The binder covers a largely helical surface of the phage gp6-like head-tail connector protein from Paenibacillus, where aliphatic and aromatic side chains lie between charged and polar ones. The starting design, a 93-residue minibinder, meets this surface with its second and third helices.

Target sequence: MAVTLQHVKDYLRIDTDDEDEMLEIMLAAAKESLEQAGVPESEKALYKVAVFLHVSMHYENRNPEKKMDGYDQVFINIIPKLKDGL

Starting binder sequence: MERILKRLEKNQKEVDELEEKAEKKVEEEDEDEKKILEKLLEQLDILRKALDPAFFVWMQMEEEGASDDEEEELEEAVDVLEDMVDSYKRYLN

Predicted structure:
């Protein structure tokens, strides 16, 4: 039940292979971002939710000049819960 | 798993209702409260977006079959999201 590239494409409803390299990078970045916050990769449902959320927000907001302040607030609530589940 | 789906649906509906309430308050409040409410609207939008992956994980577990441990883990994720919804409810209600 680990999050794969195909799971990301299914979640985002992407039918082509044109963006596979970009999506792989985004998936890896999501996992790395969570690890740097102290949340190692796992098969927990909340971890998967956090990964999908991270990828979807960056995919939908591919404008590099704009930051997502609300995104940070949601993650602030999620990250401590993931750490407590260790 | 049907219990978890109903909890997800309830929370999604509650987020929708909270956004409507906050949007009305933004129109009625002074500048200081308007800034706070606009920040809350951004957080509610993100919370709504966090519920979508939870629905997706639920569907994957339904298709593949979930162990009792996996079902409990999804329920814990729903608990986290529901707590976030409930905190916004207390603030806006």
């Amino acid at each position: 039940m680990a999050v794969t590239l195909q799971h990301v494409k299914d979640y985002l409803r992407i039918d082509t292979d044109d963006e596979d390299e970009m999506l792989e990078i985004m998936l890896a970045a999501a996992k790395e971002s969570l690890e740097q916050a102290g949340v190692p990769e796992s098969e927990k449902a909340l971890y998967k939710v956090a990964v999908f959320l991270h990828v979807s927000m960056h995919y939908e907001n591919r404008n590099p000049e704009k930051k997502m302040d609300g995104y940070d607030q949601v993650f602030i609530n999620i990250i401590p819960k993931l750490k407590d589940g260790l | 798993m049907e219990r978890i789906l109903k909890r997800l649906e309830k929370n999604q509906k509650e987020v929708d209702e909270l956004e409507e309430k906050a949007e009305k308050k933004v129109e009625e409040e002074d500048e200081d409260e308007k800034k706070i409410l606009e920040k809350l609207l951004e957080q509610l939008d993100i919370l709504r977006k966090a519920l979508d992956p939870a629905f997706f994980v639920w569907m994957q577990m339904e298709e593949e079959g979930a162990s009792d441990d996996e079902e409990e883990e999804l329920e814990e994720a729903v608990d986290v999201l529901e707590d976030m919804v409930d905190s916004y409810k207390r603030y806006l209600n």

All structures and binding effects described here are computed, not measured. Each trial alters the working design, the best binder so far, and is compared with it.

## Trial 1

Carrying p.Ile46Val, the modelled complex appears about as stable as the starting one. The shorter side chain on helix 2 still meets target Gly70, Tyr71 and Val74, and trades target Met57 for Leu53, apparently an even hydrophobic exchange. Ile46 stays.

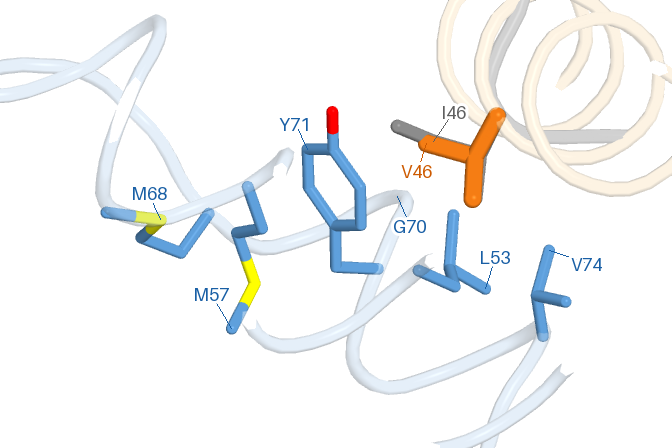
Close-up of p.Ile46Val, with the old side chain gray, the new one orange, and target residues including Leu53, Met57 and Tyr71 blue. The close-ups each come from a single predicted structure, whose polar contacts are dashed; the text goes by what most predictions agree on, which may be fewer bonds.

## Trial 2

For p.Pro53Ile, the predicted binding verdict is favorable. Isoleucine keeps the contacts with target Tyr11, Val49 and Phe52 and adds target Leu53, which binder Ile46 now also reaches. Proline lacks a backbone amide hydrogen, so replacing it may steady helix 2 as well as extend the packing. This variant becomes the working design.

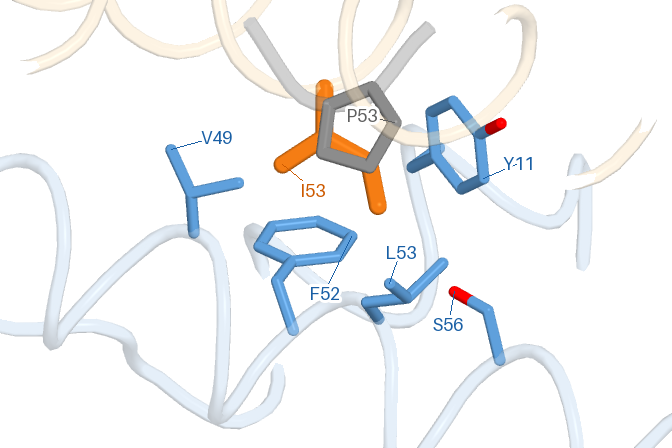
Close-up of p.Pro53Ile with target Tyr11, Val49, Phe52 and Leu53.

## Trial 3

The computed outcome of p.Glu42Lys, p.Ile46Met, p.Ile53Leu and p.Val80Glu for target engagement is a loss. Binder Lys42 meets target Gly70, Met46 extends to target Asp72 and Phe75, and position 53 keeps its partners. On helix 3, Glu80 forms a salt bridge with target Lys81, while Met84 loses target Val74. A carboxylate against target Leu46 may cost more than the bridge returns, but no substitution is isolated. None is kept.

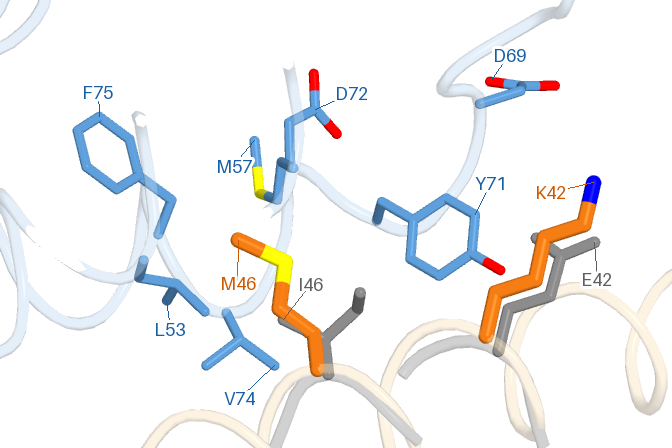
Close-up of p.Ile46Met and p.Glu42Lys with target Met57, Asp69, Tyr71 and Phe75.

## Trial 4

With p.Gln43Phe and p.Val80Lys, the complex is predicted to be less stable. Phe43 still lies against target Gln73, and Lys80 against target Leu46 and Lys81, but binder Met84 parts from target Val74 and Asn77. Both charges at position 80 have now accompanied a loss, suggesting a nonpolar preference, although neither is tested alone. The pair is discarded.

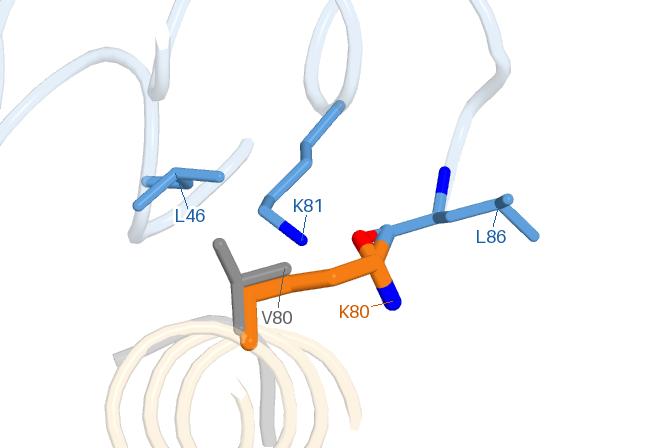
Close-up of p.Val80Lys with target Leu46, Lys81 and Leu86.

## Trial 5

For p.Phe56Trp, p.Gln60Arg, p.Glu64Trp and p.Leu74Ile, the predicted binding verdict is neutral. The larger Trp56 ring adds target His7, and Ile74 stays on target Ala45, but Arg60 and Trp64 find no lasting partner. Binder Val57 gains target Phe52 as Met84 loses target Val74. These shifts may cancel, and the working design stands.

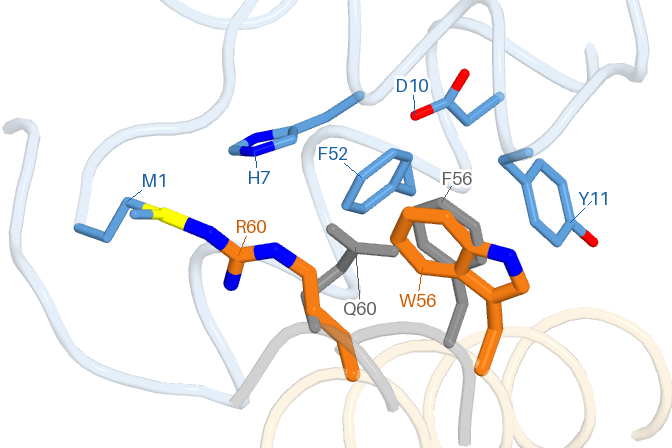
Close-up of p.Phe56Trp and p.Gln60Arg with target His7, Asp10, Tyr11 and Phe52.

## Trial 6

The substitution p.Ile53Tyr leaves predicted engagement essentially unchanged. Tyrosine hydrogen-bonds to target His7 and reaches target Lys48, giving up target Tyr11 and Leu53. Neighboring binder residues pick up those partners, while Ile46 and Phe56 of the binder lose some packing. The interface seems to accommodate the ring by redistributing contacts. Ile53 is retained.

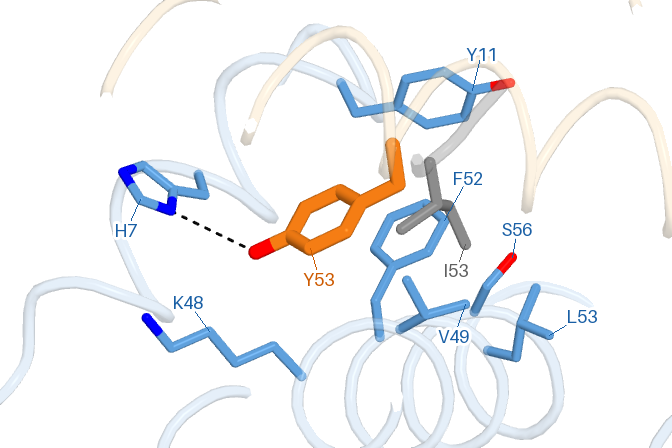
Close-up of p.Ile53Tyr with target His7, Tyr11, Lys48 and Phe52.

## Trial 7

Carrying p.Gln43Arg, the modelled complex appears about as stable as before. Arginine rests against target Gln73 as glutamine does, and its charge finds no salt-bridge partner. It is not adopted.

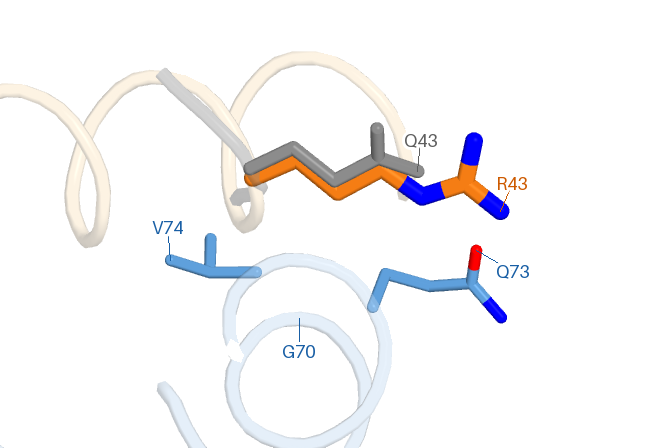
Close-up of p.Gln43Arg with target Gly70, Gln73 and Val74.

## Trial 8

Taking p.Phe56Leu, p.Val57Ile, p.Glu70Arg and p.Glu73Tyr together, the computed binding verdict is neutral. Leu56 keeps target Tyr11 but loses target Asp10 and Phe52, whereas Tyr73 adds target Glu43 alongside Lys44. Binder Ile57 only grazes the surface, and Arg70 makes no persistent contact. Packing gained on helix 3 may offset that lost on helix 2. Nothing is carried forward.

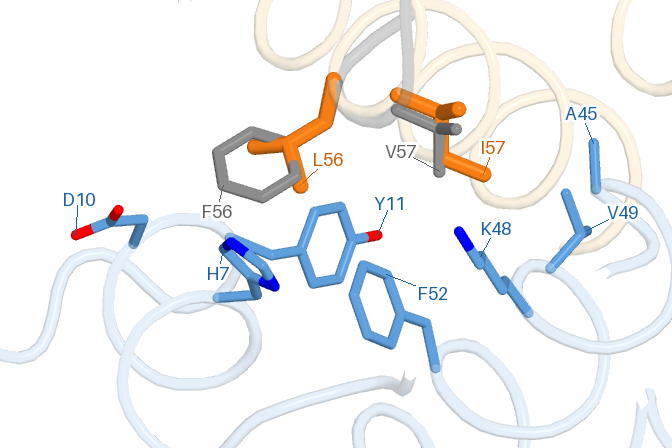
Close-up of p.Phe56Leu and p.Val57Ile with target Tyr11, Lys48 and Phe52.

## Trial 9

The expected effect of p.Gln60Arg on engagement is negligible. Arginine leaves target Met1 for a hydrogen bond to target His7 and a salt bridge with target Asp10. Such polar pairs compete with water, which may explain the lack of benefit. Gln60 stays.

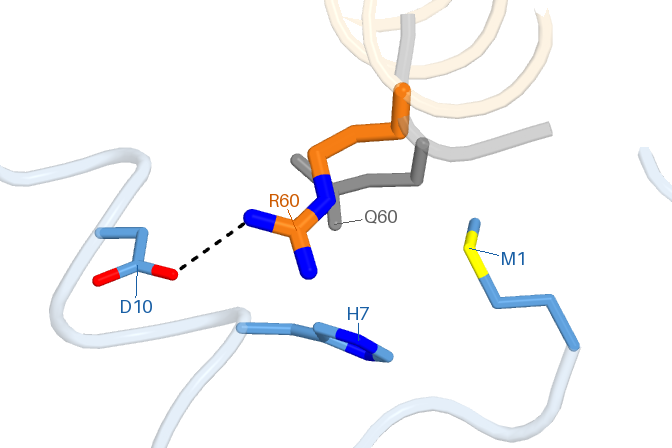
Close-up of p.Gln60Arg with target Met1, His7 and Asp10.

## Trial 10

With p.Ala77Arg and p.Tyr88Asn, the complex is predicted to be far less stable. The binder can no longer be placed reliably, so its new contacts are unknown. In the working design, Ala77 sits against target Ala45 and Leu46, while Tyr88 only brushes target Asn77. A long, charged arginine plausibly cannot fit where a methyl group does, though Asn88 may contribute. Both are discarded.

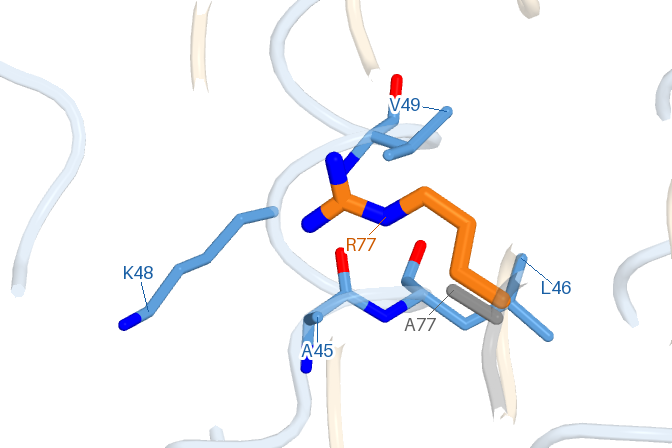
Close-up of p.Ala77Arg, laid onto the earlier design's pose, with target Ala45, Leu46, Lys48 and Val49.

## Trial 11

For p.Ile46Val with p.Glu73Ser, the predicted binding verdict is favorable. Val46 keeps the isoleucine's partners and adds target Gly70. Ser73 stays against target Lys44 and hydrogen-bonds to the backbone of target Ala45, while binder Gln60 leaves target Met1. Valine alone is neutral in trial 1, which hints at the serine, but that comparison has proline at position 53. Both substitutions enter the working design.

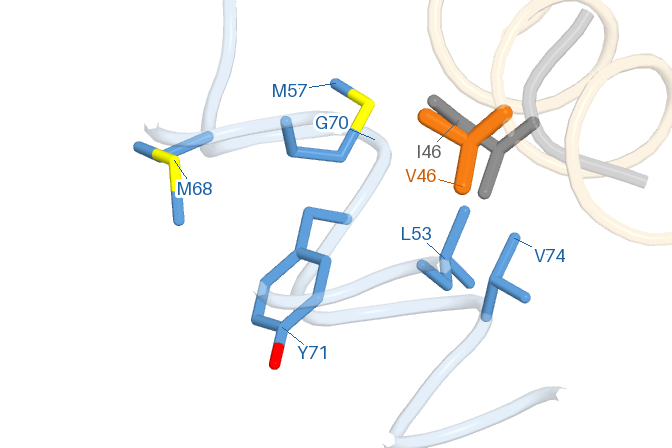
Close-up of p.Ile46Val with target Leu53, Met57, Gly70, Tyr71 and Val74.

## Trial 12

The outcome of p.Val57Leu for predicted engagement is no appreciable change. Leucine settles against target Ala45, Lys48 and Phe52, which valine only skims. The contacts do not explain why this brings no gain. Val57 remains.

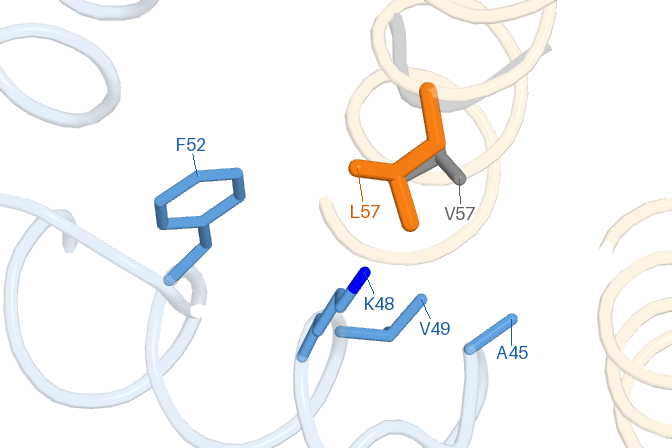
Close-up of p.Val57Leu with target Ala45, Lys48 and Phe52.

## Trial 13

Carrying p.Asp45Lys, the modelled complex appears about as stable as that of the working design. Neither side chain at this helix 2 position holds onto the target, consistent with indifference to charge. Binder Gln60 and Met61 gain contacts near the target's N-terminus without evident benefit. The substitution is dropped.

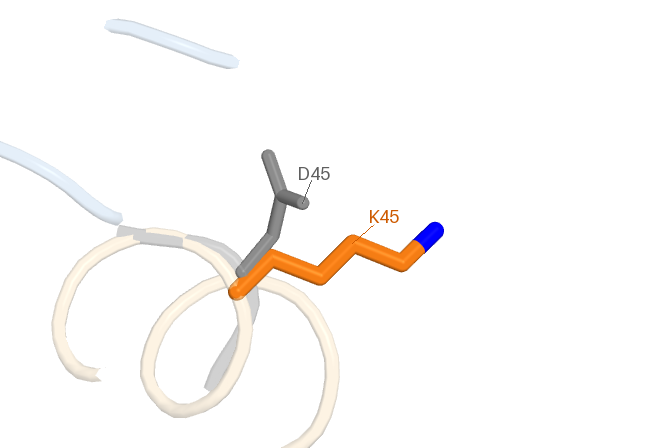
Close-up of p.Asp45Lys, with no target residue near enough to be drawn.

## Trial 14

For p.Glu42Ala and p.Phe56Trp, the computed binding verdict is neutral. Ala42 replaces a like-charge approach to target Asp69 with simple packing, and Trp56 exchanges target Asp10 for His7. Any relief of repulsion seems small or offset. Neither is kept.

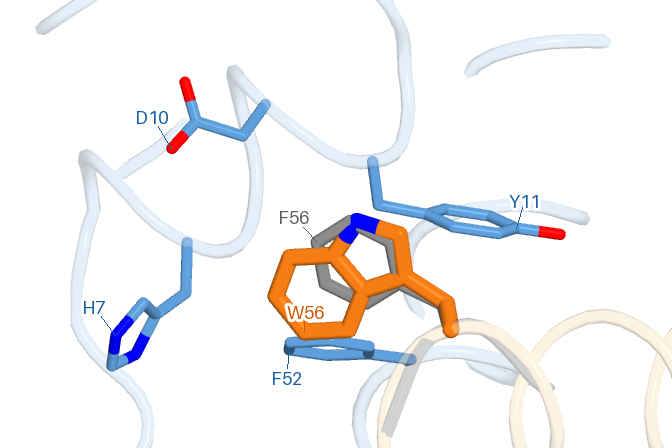
Close-up of p.Phe56Trp with target His7, Asp10, Tyr11 and Phe52.

## Trial 15

With p.Gln43Gly, predicted engagement is about unchanged. Removing the side chain nearly abolishes its contact with target Gln73, which instead hydrogen-bonds to the backbone of binder Lys39, perhaps in compensation. Binder Lys49 loses target Met57, while binder Gln60 and Met61 gain target His7 and Met1, respectively. The working design stands.

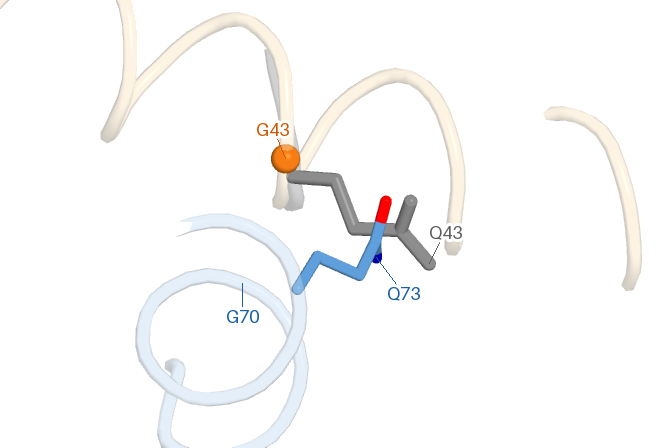
Close-up of p.Gln43Gly with target Gly70 and Gln73.

## Trial 16

Carrying p.Gln43Gly, p.Ile53Thr, p.Glu76Arg and p.Tyr88Arg, the modelled complex appears more stable. Threonine, branched like isoleucine, keeps target Tyr11, Val49 and Phe52 and adds a hydrogen bond to that tyrosine. Target Leu53 loses binder positions 46 and 53 but gains binder Ala50. Binder Val57 meets target Phe52, and the Lys39 backbone bond reappears.

Arg76 stays on target Leu86, and Arg88 is marginal, although both may help by making the binder less negative toward an acidic target. Glycine alone is neutral in trial 15, and the other contributions cannot be separated. All four are carried forward.

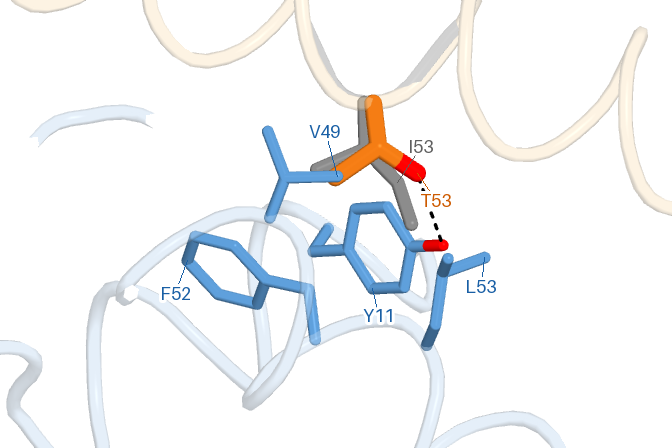
Close-up of p.Ile53Thr with target Tyr11, Val49, Phe52 and Leu53.

## Trial 17

For p.Phe56Trp with p.Val57Leu, the predicted binding verdict is unfavorable. Trp56 gains target His7 but loses target Asp10 and Tyr11, Leu57 moves from target Phe52 to Ala45 and Lys48, and binder Gln60 no longer rests on target His7. Each substitution appears in earlier neutral variants, so the enlarged neighbors may crowd each other or suit Thr53 poorly. The pair is rejected.

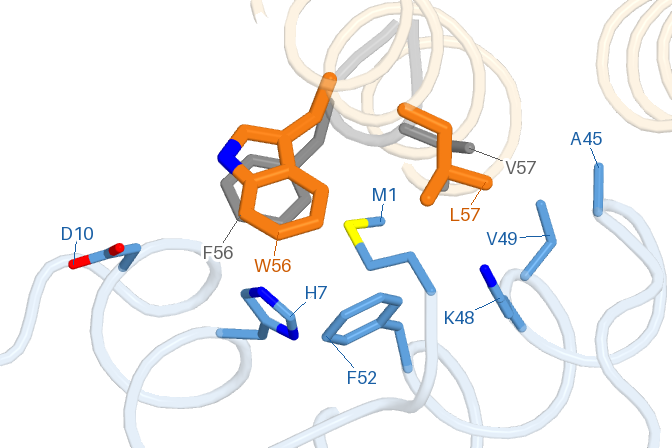
Close-up of p.Phe56Trp and p.Val57Leu with target His7, Asp10, Lys48 and Phe52.

## Final design and target preferences

The best design comes from trial 16 and is predicted to bind far better than the start, with a confidently modelled interface. Relative to the start, it carries p.Gln43Gly, p.Ile46Val, p.Pro53Thr, p.Glu73Ser, p.Glu76Arg and p.Tyr88Arg.

Final binder sequence: MERILKRLEKNQKEVDELEEKAEKKVEEEDEDEKKILEKLLEGLDVLRKALDTAFFVWMQMEEEGASDDEEESLERAVDVLEDMVDSRKRYLN

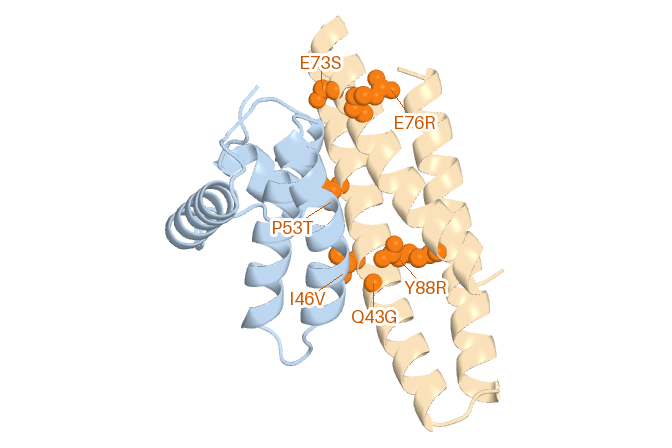
The whole final complex, with the target pale blue, the binder pale orange and side chains differing from the start as orange spheres.

On binder helix 2, the predictions favor replacing proline at position 53, opposite target Tyr11, Val49 and Phe52. Isoleucine helps on its own, tyrosine matches it, and threonine belongs to the best combination. Around it, the favored design places a branched aliphatic residue at 46 against target Tyr71 and Val74, Lys49 in a salt bridge with target Glu60, and Phe56 and Val57 against target Phe52.

On helix 3, the predictions favor serine at 73, bonded to the target backbone, a small residue at 77 against target Ala45 and Leu46, and nonpolar residues at 80 and 84. They argue against arginine at 77, charge at 80, and enlarging 56 and 57 together, although each warning rests on combined substitutions. Extra contacts or salt bridges do not by themselves ensure better predicted binding.